# A nanobody interface with a Bosea DUF4326 protein

The target was a DUF4326 domain-containing protein from Bosea.

Target sequence: MSAPIRLQLSRRKGFDLQAVSQATNGLDAINVARPSILGNPFIVGTHGTRAECVRLFLAICDGLVPLTLGDGVFEAARAYPYVVEAQTRRLKGKNLACWCTRPKPGEADLCHAAVLLGWVNNDDVETRRAALLPICEAVR

Starting nanobody, numbered sequentially: QVQLQESGGGLVQAGGSLRLSCAVSGITFSIYYFYWYRQAPGKQRELVAIILSPNTTEYADSAKGRFTISRDNTKNTVYLQMDNLKPEDTAVYYCNAYLFGENYWGQGTQVTVSS

Here is the predicted structure of the unmutated complex.
């Protein structure tokens, strides 16, 4: 049985996320890119590099909210753990899609969608940590 | 075995400075979030400072402008620079490492600020 994976969205004519997802591994897909409520509230360039924005995203999933961010980002970051909890049933077992370029073989996927995959598909702290460790190391 | 060892505490006059160090071993230092907490006698342990990423730090209101948290990934060490110390800063200061629900604590270092 196929494990959920991270898919890349495309603006190319004819792109159909569900068709691509089904062809890839037979699973349904969910788009988690902004402006979805599941989007990464930390913006590359504004809040840091891609690695920094993913590191901050890991922190807010874990309930660690930066207090010094602007009002809009702070409120989204503060609410995010509750949003993920409310959405877990819908996200679990689904491919998750975002605009981020897929990583090269052997490289960690620096995308909030990859963080969400590890988070929602692993209920146990130990397995969750193991699934997310490659990303944690890459965004140190 | 994960170990966090605080040092740098001591007795200092009001207005003085101290630099606390937290030497960390047994974990992959660079991926953890680090905190400084303090606990005065008869009071609850309170947050002093957080370092979430190389560029993101947070401070309790009581520490803002006076304290600076930093980290050195080459020495596996977290620091708390404390300036303009006041008698109310007297406490045992604890280093804490956190990642995905796992906490590691140091044994603490005493800071005493005299009038």
């Amino acid at each position: 049985m196929s494990a959920p994976i991270r898919l890349q969205l495309s603006r190319r004519k004819g792109f159909d996320l569900q068709a691509v997802s089904q062809a890839t591994n037979g699973l349904d897909a969910i788009n988690v890119a902004r402006p979805s409520i599941l989007g990464n509230p930390f913006i590359v360039g504004t809040h840091g590099t891609r690695a920094e924005c993913v590191r901050l995203f890991l922190a807010i999933c874990d309930g660690l909210v930066p207090l010094t961010l602007g009002d809009g980002v702070f409120e989204a970051a503060r609410a995010y753990p509750y949003v993920v909890e409310a959405q877990t049933r819908r996200l679990k077992g689904k491919n998750l899609a975002c605009w981020c370029t897929r990583p090269k073989p052997g490289e960690a996927d620096l995308c909030h969608a990859a963080v969400l995959l590890g988070w929602v598909n692993n209920d146990d702290v130990e397995t969750r940590r193991a699934a997310l460790l490659p990303i944690c190391e890459a965004v140190r | 075995q994960v170990q966090l060892q605080e040092s740098g505490g001591g007795l200092v006059q009001a207005g003085g400075s101290l630099r606390l160090s937290c030497a960390v071993s047994g974990i992959t230092f660079s991926i953890y979030y680090f905190y400084w907490y303090r606990q005065a006698p008869g009071k609850q342990r309170e947050l002093v400072a957080i370092i979430l990423s190389p560029n993101t730090t947070e401070y309790a209101d009581s520490a803002k402008g006076r304290f600076t948290i930093s980290r050195d990934n080459t020495k596996n060490t977290v620091y708390l620079q404390m300036d303009n110390l006041k008698p109310e800063d007297t406490a045992v200061y604890y280093c804490n490492a956190y990642l995905f629900g796992e906490n590691y604590w140091g044994q603490g270092t005493q800071v005493t600020v005299s009038s």

All structures and outcomes here were computed, and none reflects a measured affinity.

## The CDR2 and CDR3 contacts

The first mutant, Ser53→Asp/Glu58→Tyr, altered CDR2 of the binder. Ser53 had hydrogen-bonded to target Glu52, and Glu58 to the backbone of target Leu67 and Thr68. The modeled complex suggested that the pair loosened binding relative to the starting design. No reliable pose emerged. An aspartate beside the target's glutamate may have been repelled, although the replacements were not tested separately.

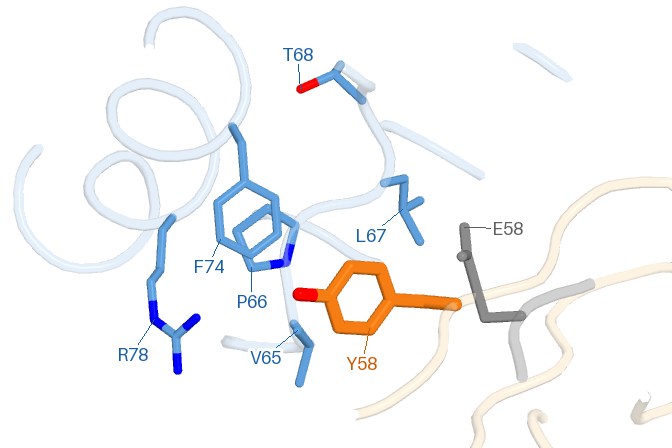
Glu58→Tyr near target Pro66, Leu67 and Thr68, with the old side chain gray, the new one orange and target residues blue. The close-ups each come from a single predicted structure, whose polar contacts are dashed; the text goes by what most predictions agree on, which may be fewer bonds.

Tyr98→Ile/Phe100→Asp changed CDR3. Tyr98 had hydrogen-bonded to target Asp62 and lain against Leu64, while Phe100 nestled among target Leu58, Asp62, Trp119, Arg129, Leu132 and Cys136. In the model, this mutant appeared to impair binding. Its placement was uncertain, plausibly because a carboxylate suited neither the largely nonpolar pocket nor the neighboring Asp62.

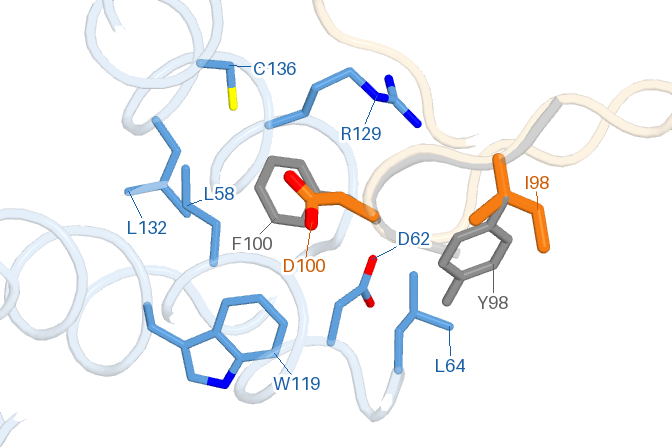
Tyr98→Ile/Phe100→Asp laid onto the earlier pose, with target Asp62, Leu64, Trp119 and Leu132.

In Leu52→Asn/Thr56→Asp, the old leucine had rested on target Leu64 and Pro66, and the threonine had touched target Leu56 and hydrogen-bonded to Glu52. These CDR2 replacements were predicted to disfavor binding. The complex could not be modeled with confidence, perhaps because nonpolar contact was lost and an acid again approached target Glu52.

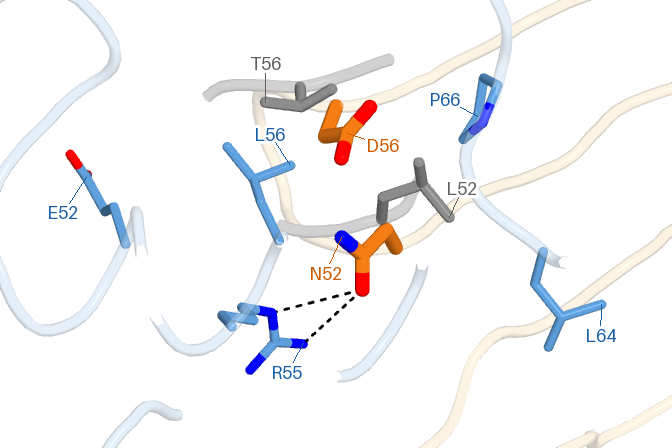
Leu52→Asn/Thr56→Asp beside target Glu52, Leu56, Leu64 and Pro66.

Leu52→Phe/Tyr98→Phe replaced the two binder residues that leaned on target Leu64. The predicted hold was neither tighter nor looser. Phe52 kept the leucine's contacts and reached target Ala59, while Phe98 stayed against target Asp62 and Leu64 without the hydrogen bond. That bond seemed dispensable, unless the two effects canceled.

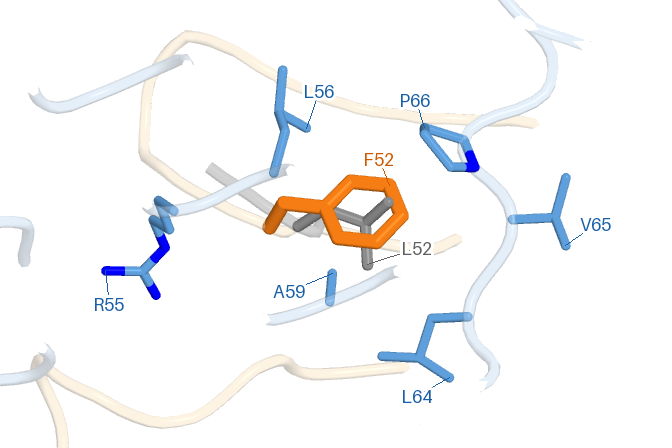
Leu52→Phe with target Arg55, Ala59, Leu64 and Pro66.

Thr57→Pro/Leu99→Arg involved more peripheral residues: Thr57 had grazed target Thr68, and Leu99 target Asp62, Arg129 and Cys136. The mutant's predicted affinity decreased. No dependable pose was found. Proline may have distorted CDR2, or the new arginine may have been repelled by target Arg129.

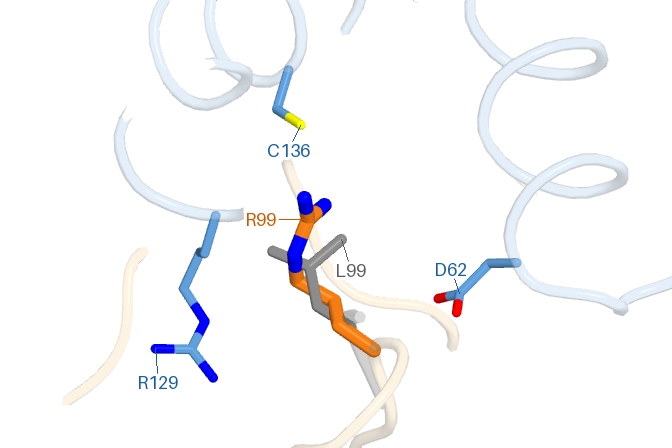
Leu99→Arg laid onto the earlier pose, near target Asp62, Arg129 and Cys136.

## The margins of CDR1 and CDR2

In Ile31→Glu/Pro54→Gln, the CDR1 isoleucine had lain against target Cys136 and Glu137, whereas the CDR2 proline had no stable partner. Put simply, the mutant was expected to stick less tightly. Its position on the target was unresolved. Repulsion from target Glu137 and a more flexible CDR2 were both possible causes.

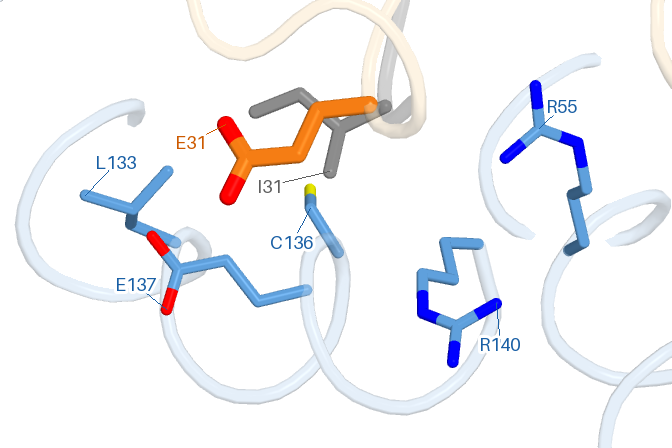
Ile31→Glu laid onto the earlier pose, near target Cys136, Glu137 and Arg140.

Thr28→Asp/Tyr59→Asn replaced residues in CDR1 and CDR2 that had made no lasting contact with the target. The modeled complex suggested tighter binding, and this mutant became the current lead. Asp28 formed a salt bridge with target Arg140, despite lying near Glu137, and Asn59 brushed target Leu69. The bridge offered a plausible explanation, though it was not isolated.

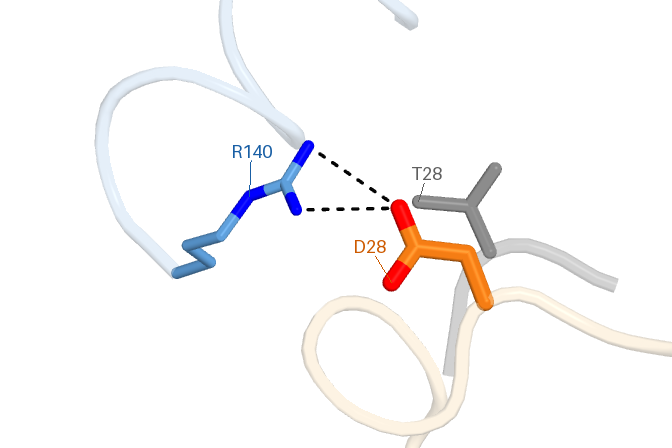
Thr28→Asp beside target Arg140.

Phe34→Tyr/Thr56→Phe was built on that lead, in which Phe34 had no steady target contact and Thr56 touched target Leu56 and Phe74. The pair appeared to enhance modeled binding and was carried forward. Phe56 extended the contact to target Phe42, while Tyr34 still lacked a partner. Either added nonpolar burial or an indirect effect on CDR1, whose contacts shifted, could have contributed.

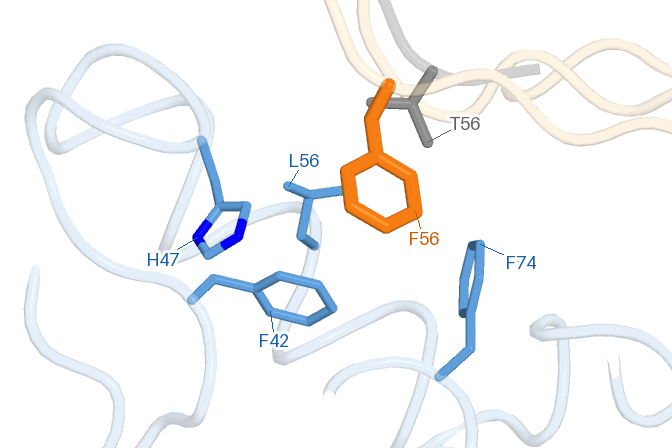
Thr56→Phe among target Phe42, His47, Leu56 and Phe74.

In Ser30→Arg/Tyr98→Arg, the serine had skimmed target Arg55, Val139 and Arg140, and the tyrosine still contacted target Asp62 and Leu64. These replacements favored binding in the prediction, and both joined the current lead. Arg30 only grazed target Arg55, and Arg98 lay along target Leu64 without a salt bridge to Asp62. Binder Phe100 regained contacts with target Asp62 and Trp119, but Asp28 lost its bridge, so the contacts gave no clear explanation.

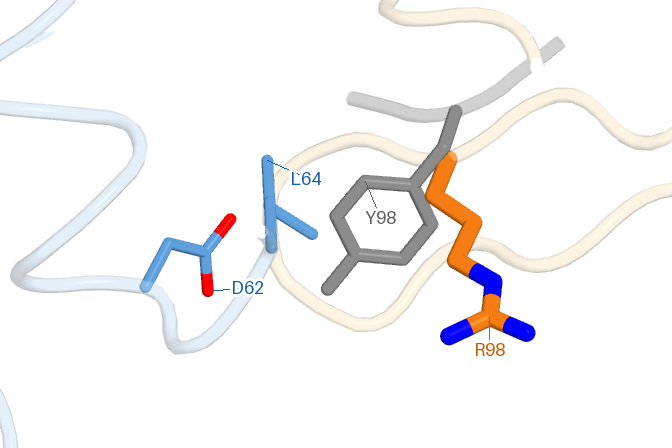
Tyr98→Arg beside target Asp62 and Leu64.

## The loops facing the target helices

Gly101→Tyr added a side chain in CDR3, where glycine had made only glancing contact with target Asp62. The predicted hold was tighter, and the replacement was kept. Tyr101 lay against target Val125, Glu126 and Arg129, and the bridge from binder Asp28 to target Arg140 returned. The ring probably covered helical surface that glycine could not reach.

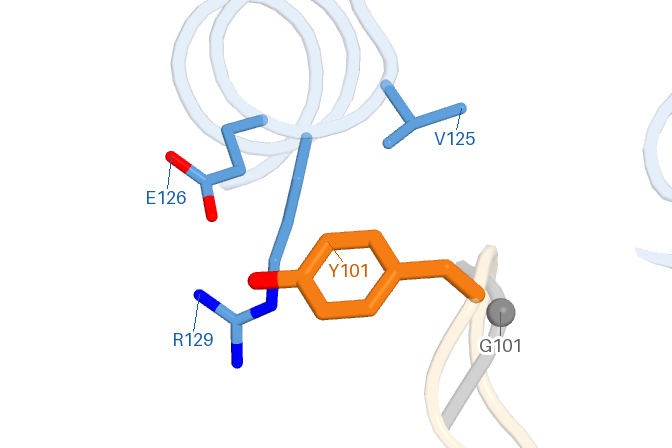
Gly101→Tyr against target Val125, Glu126 and Arg129.

In Tyr33→Trp/Glu58→Tyr, the CDR1 tyrosine had rested on target Arg55, Ala59 and Leu64, hydrogen-bonding to the Arg55 backbone, while Glu58 now touched target Leu69. Computed affinity fell below that of the current lead. Trp33 reached target Leu56 but lost the hydrogen bond, Tyr58 gained no partner, and binder Asp28 and Arg30 lost polar contacts. The larger ring may have displaced CDR1, although Tyr58 could not be excluded as the cause.

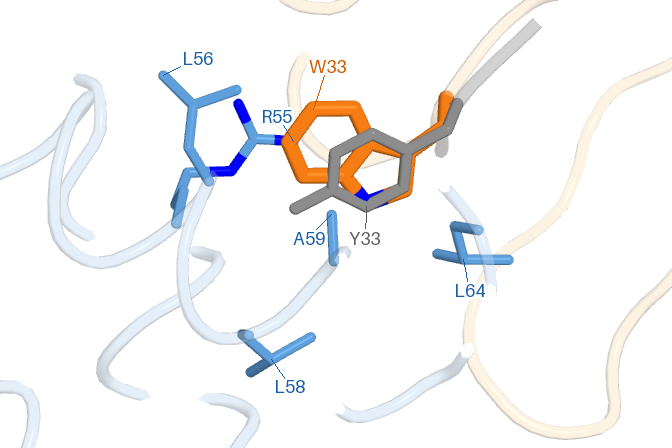
Tyr33→Trp with target Arg55, Leu56, Ala59 and Leu64.

Phe100→Tyr added a hydroxyl to the ring enclosed by target Trp119, Arg129, Leu132 and Cys136. The binder was predicted to stick less tightly. Tyr100 preserved those contacts and the backbone bond to target Asp62, while binder Glu102 lost its packing against target Arg129. The hydroxyl found no hydrogen-bond partner, so burying it was probably costly.

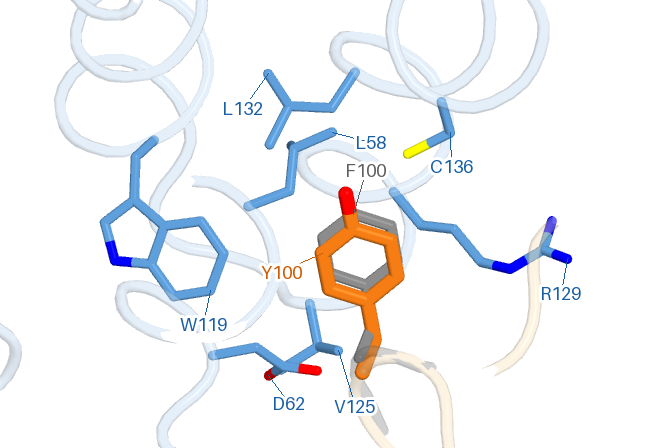
Phe100→Tyr among target Asp62, Trp119, Arg129, Leu132 and Cys136.

Phe56→Thr restored the original CDR2 residue in place of a ring touching target Phe42, His47, Leu56 and Phe74. The modeled complex suggested little change in binding, and the current lead stood. Thr56 retained only target Leu56 and Phe74, while binder Leu52 also reached Phe74. The ring's extra contacts apparently contributed little in this background.

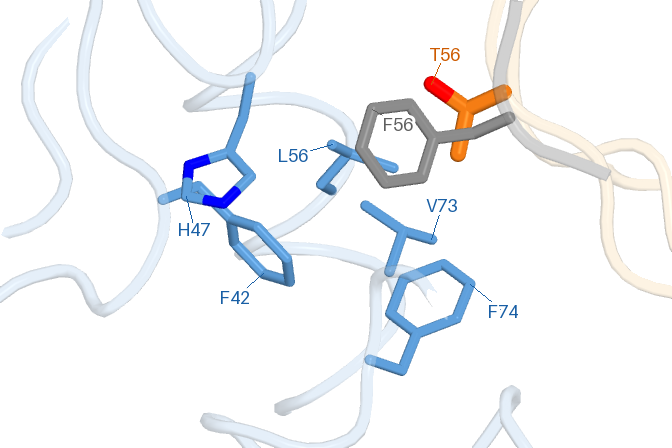
Phe56→Thr near target Phe42, His47, Leu56 and Phe74.

Ile31→Pro/Phe100→His changed both the isoleucine lying on target Cys136, Glu137 and Arg140 and the phenylalanine in the adjoining pocket. Modeled binding was severely impaired. Pro31 touched only target Arg140, and binder Asp28 and Arg30 lost polar contacts. His100 hydrogen-bonded to target Asp62 but let go of Trp119, Arg129 and Leu132. A poorly filled pocket and a distorted CDR1 may both have contributed.

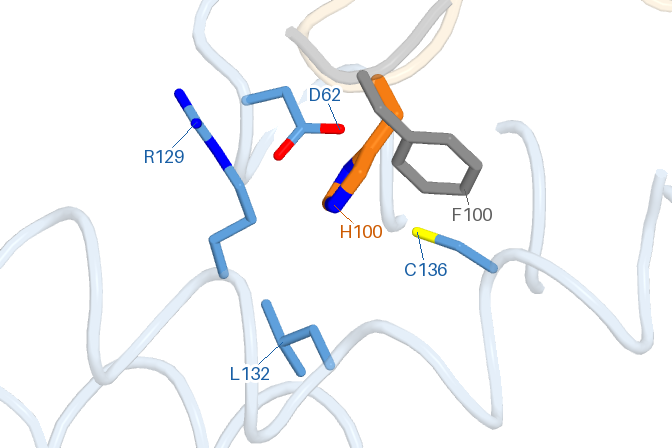
Phe100→His with target Asp62, Arg129, Leu132 and Cys136, the old binder laid onto the new pose.

## The surfaces around target Phe74 and Arg55

Phe56→Thr/Glu58→Arg removed the ring beside target Phe42, His47, Leu56 and Phe74 and reversed the charge next to target Leu69. The combination was predicted to favor binding and became the current lead. Arg58 lay across target Leu69 and Phe74 and formed a salt bridge with Asp71. Because Phe56→Thr alone had been neutral, the gain probably came from arginine, which suited both the nonpolar patch and its acidic edge.

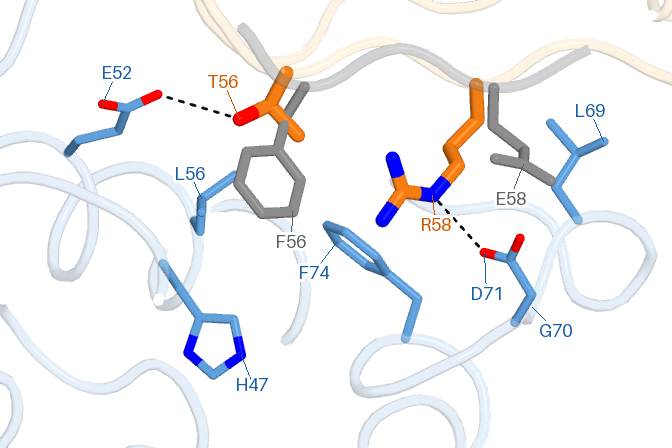
Phe56→Thr/Glu58→Arg with target Leu56, Leu69, Asp71 and Phe74.

In Ile50→Ala/Thr56→Asn, the isoleucine had lightly touched target Leu64, Pro66 and Leu69, and the threonine had met target Leu56 and Phe74. The predicted hold was essentially unchanged, and neither replacement was kept. Ala50 sat against target Pro66, and Asn56 kept the threonine's partners, suggesting some tolerance at both positions.

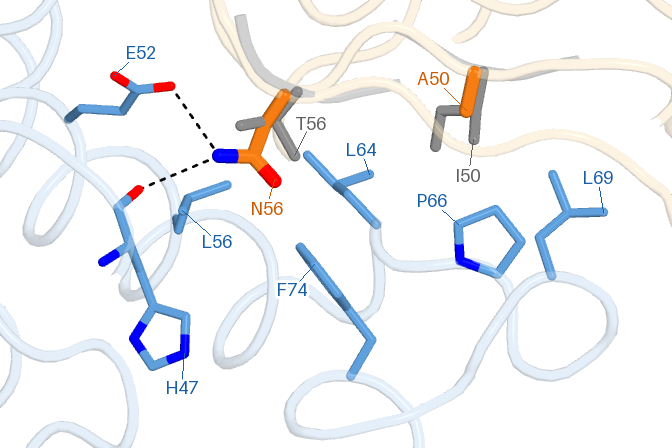
Ile50→Ala/Thr56→Asn near target Leu56, Leu64, Pro66 and Phe74.

Tyr33→Gly/Leu99→Val removed the ring spanning target Arg55, Ala59 and Leu64 and shortened a leucine at the fringe of target Asp62, Arg129 and Cys136. Predicted affinity dropped sharply. No trustworthy pose remained. Loss of the tyrosine's packing and hydrogen bond seemed the likelier cause, though Val99 was not examined alone.

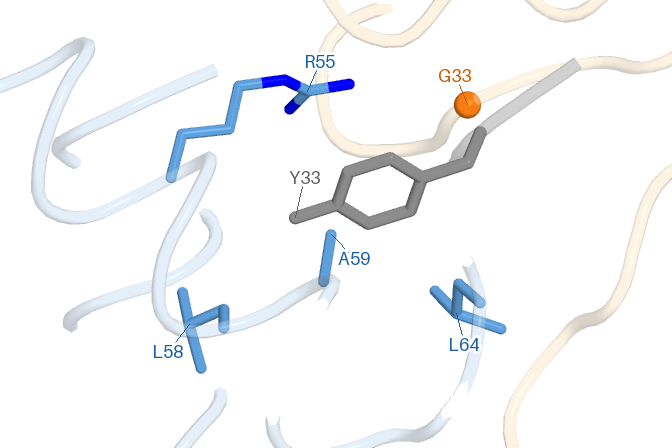
Tyr33→Gly laid onto the earlier pose, with target Arg55, Ala59 and Leu64.

Ile31→Val trimmed the side chain touching target Cys136, Glu137 and Arg140. The binder was expected to stick much as before, and the current lead was retained. Val31 lost target Cys136 but kept the other partners and gained a backbone bond to target Arg55. A smaller branched hydrophobe apparently sufficed.

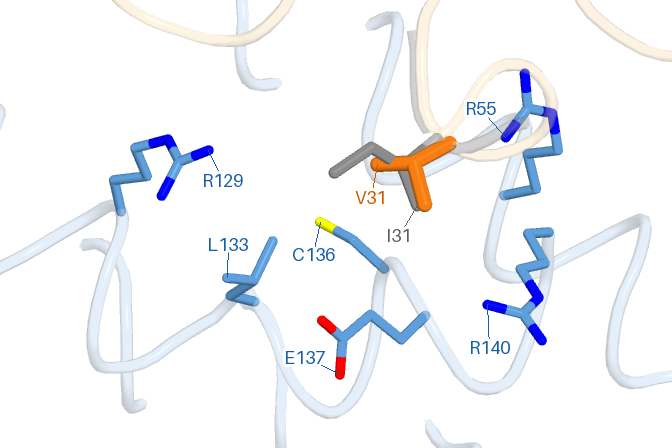
Ile31→Val near target Arg55, Cys136, Glu137 and Arg140.

## What the target wants from a binder

The best design carried Thr28→Asp/Ser30→Arg/Phe34→Tyr/Glu58→Arg/Tyr59→Asn/Tyr98→Arg/Gly101→Tyr. It had a confidently modeled interface and was predicted to bind far better than the starting nanobody.

Final sequence: QVQLQESGGGLVQAGGSLRLSCAVSGIDFRIYYYYWYRQAPGKQRELVAIILSPNTTRNADSAKGRFTISRDNTKNTVYLQMDNLKPEDTAVYYCNARLFYENYWGQGTQVTVSS

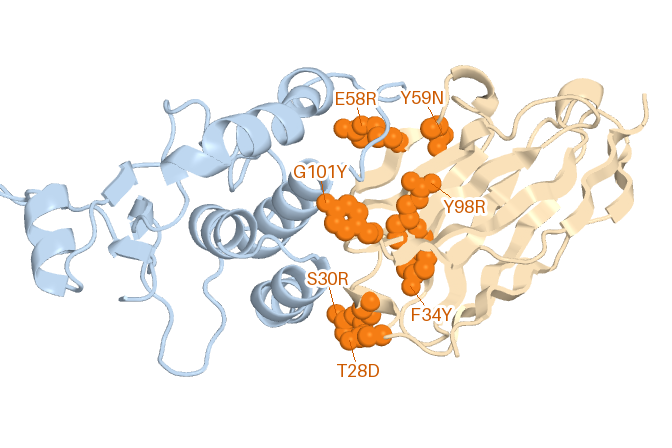
The final complex, with the target pale blue, the binder pale orange and side chains differing from the start as orange spheres.

The predictions favored an interface built on aromatic residues: binder Phe100 in the pocket formed by target Trp119, Arg129, Leu132 and Cys136, Tyr33 across target Arg55, Ala59 and Leu64, and Tyr101 against target Val125. Around these they favored complementary charge, with binder Arg58 facing target Asp71 and, less certainly, Asp28 facing target Arg140. Binder Glu102 paired with target Arg129 but was never varied.

Binder position 31 accepted isoleucine or valine, position 52 leucine or phenylalanine, and position 56 threonine, phenylalanine or asparagine. Position 98 accommodated an aromatic ring or arginine against target Leu64.

The models disfavored added polarity at binder position 100, even a single hydroxyl. On the weaker evidence of paired replacements, they also argued against replacing Tyr33, introducing proline at 31 or 57, and placing acids at 31, 53 or 56, near target Glu137 and Glu52.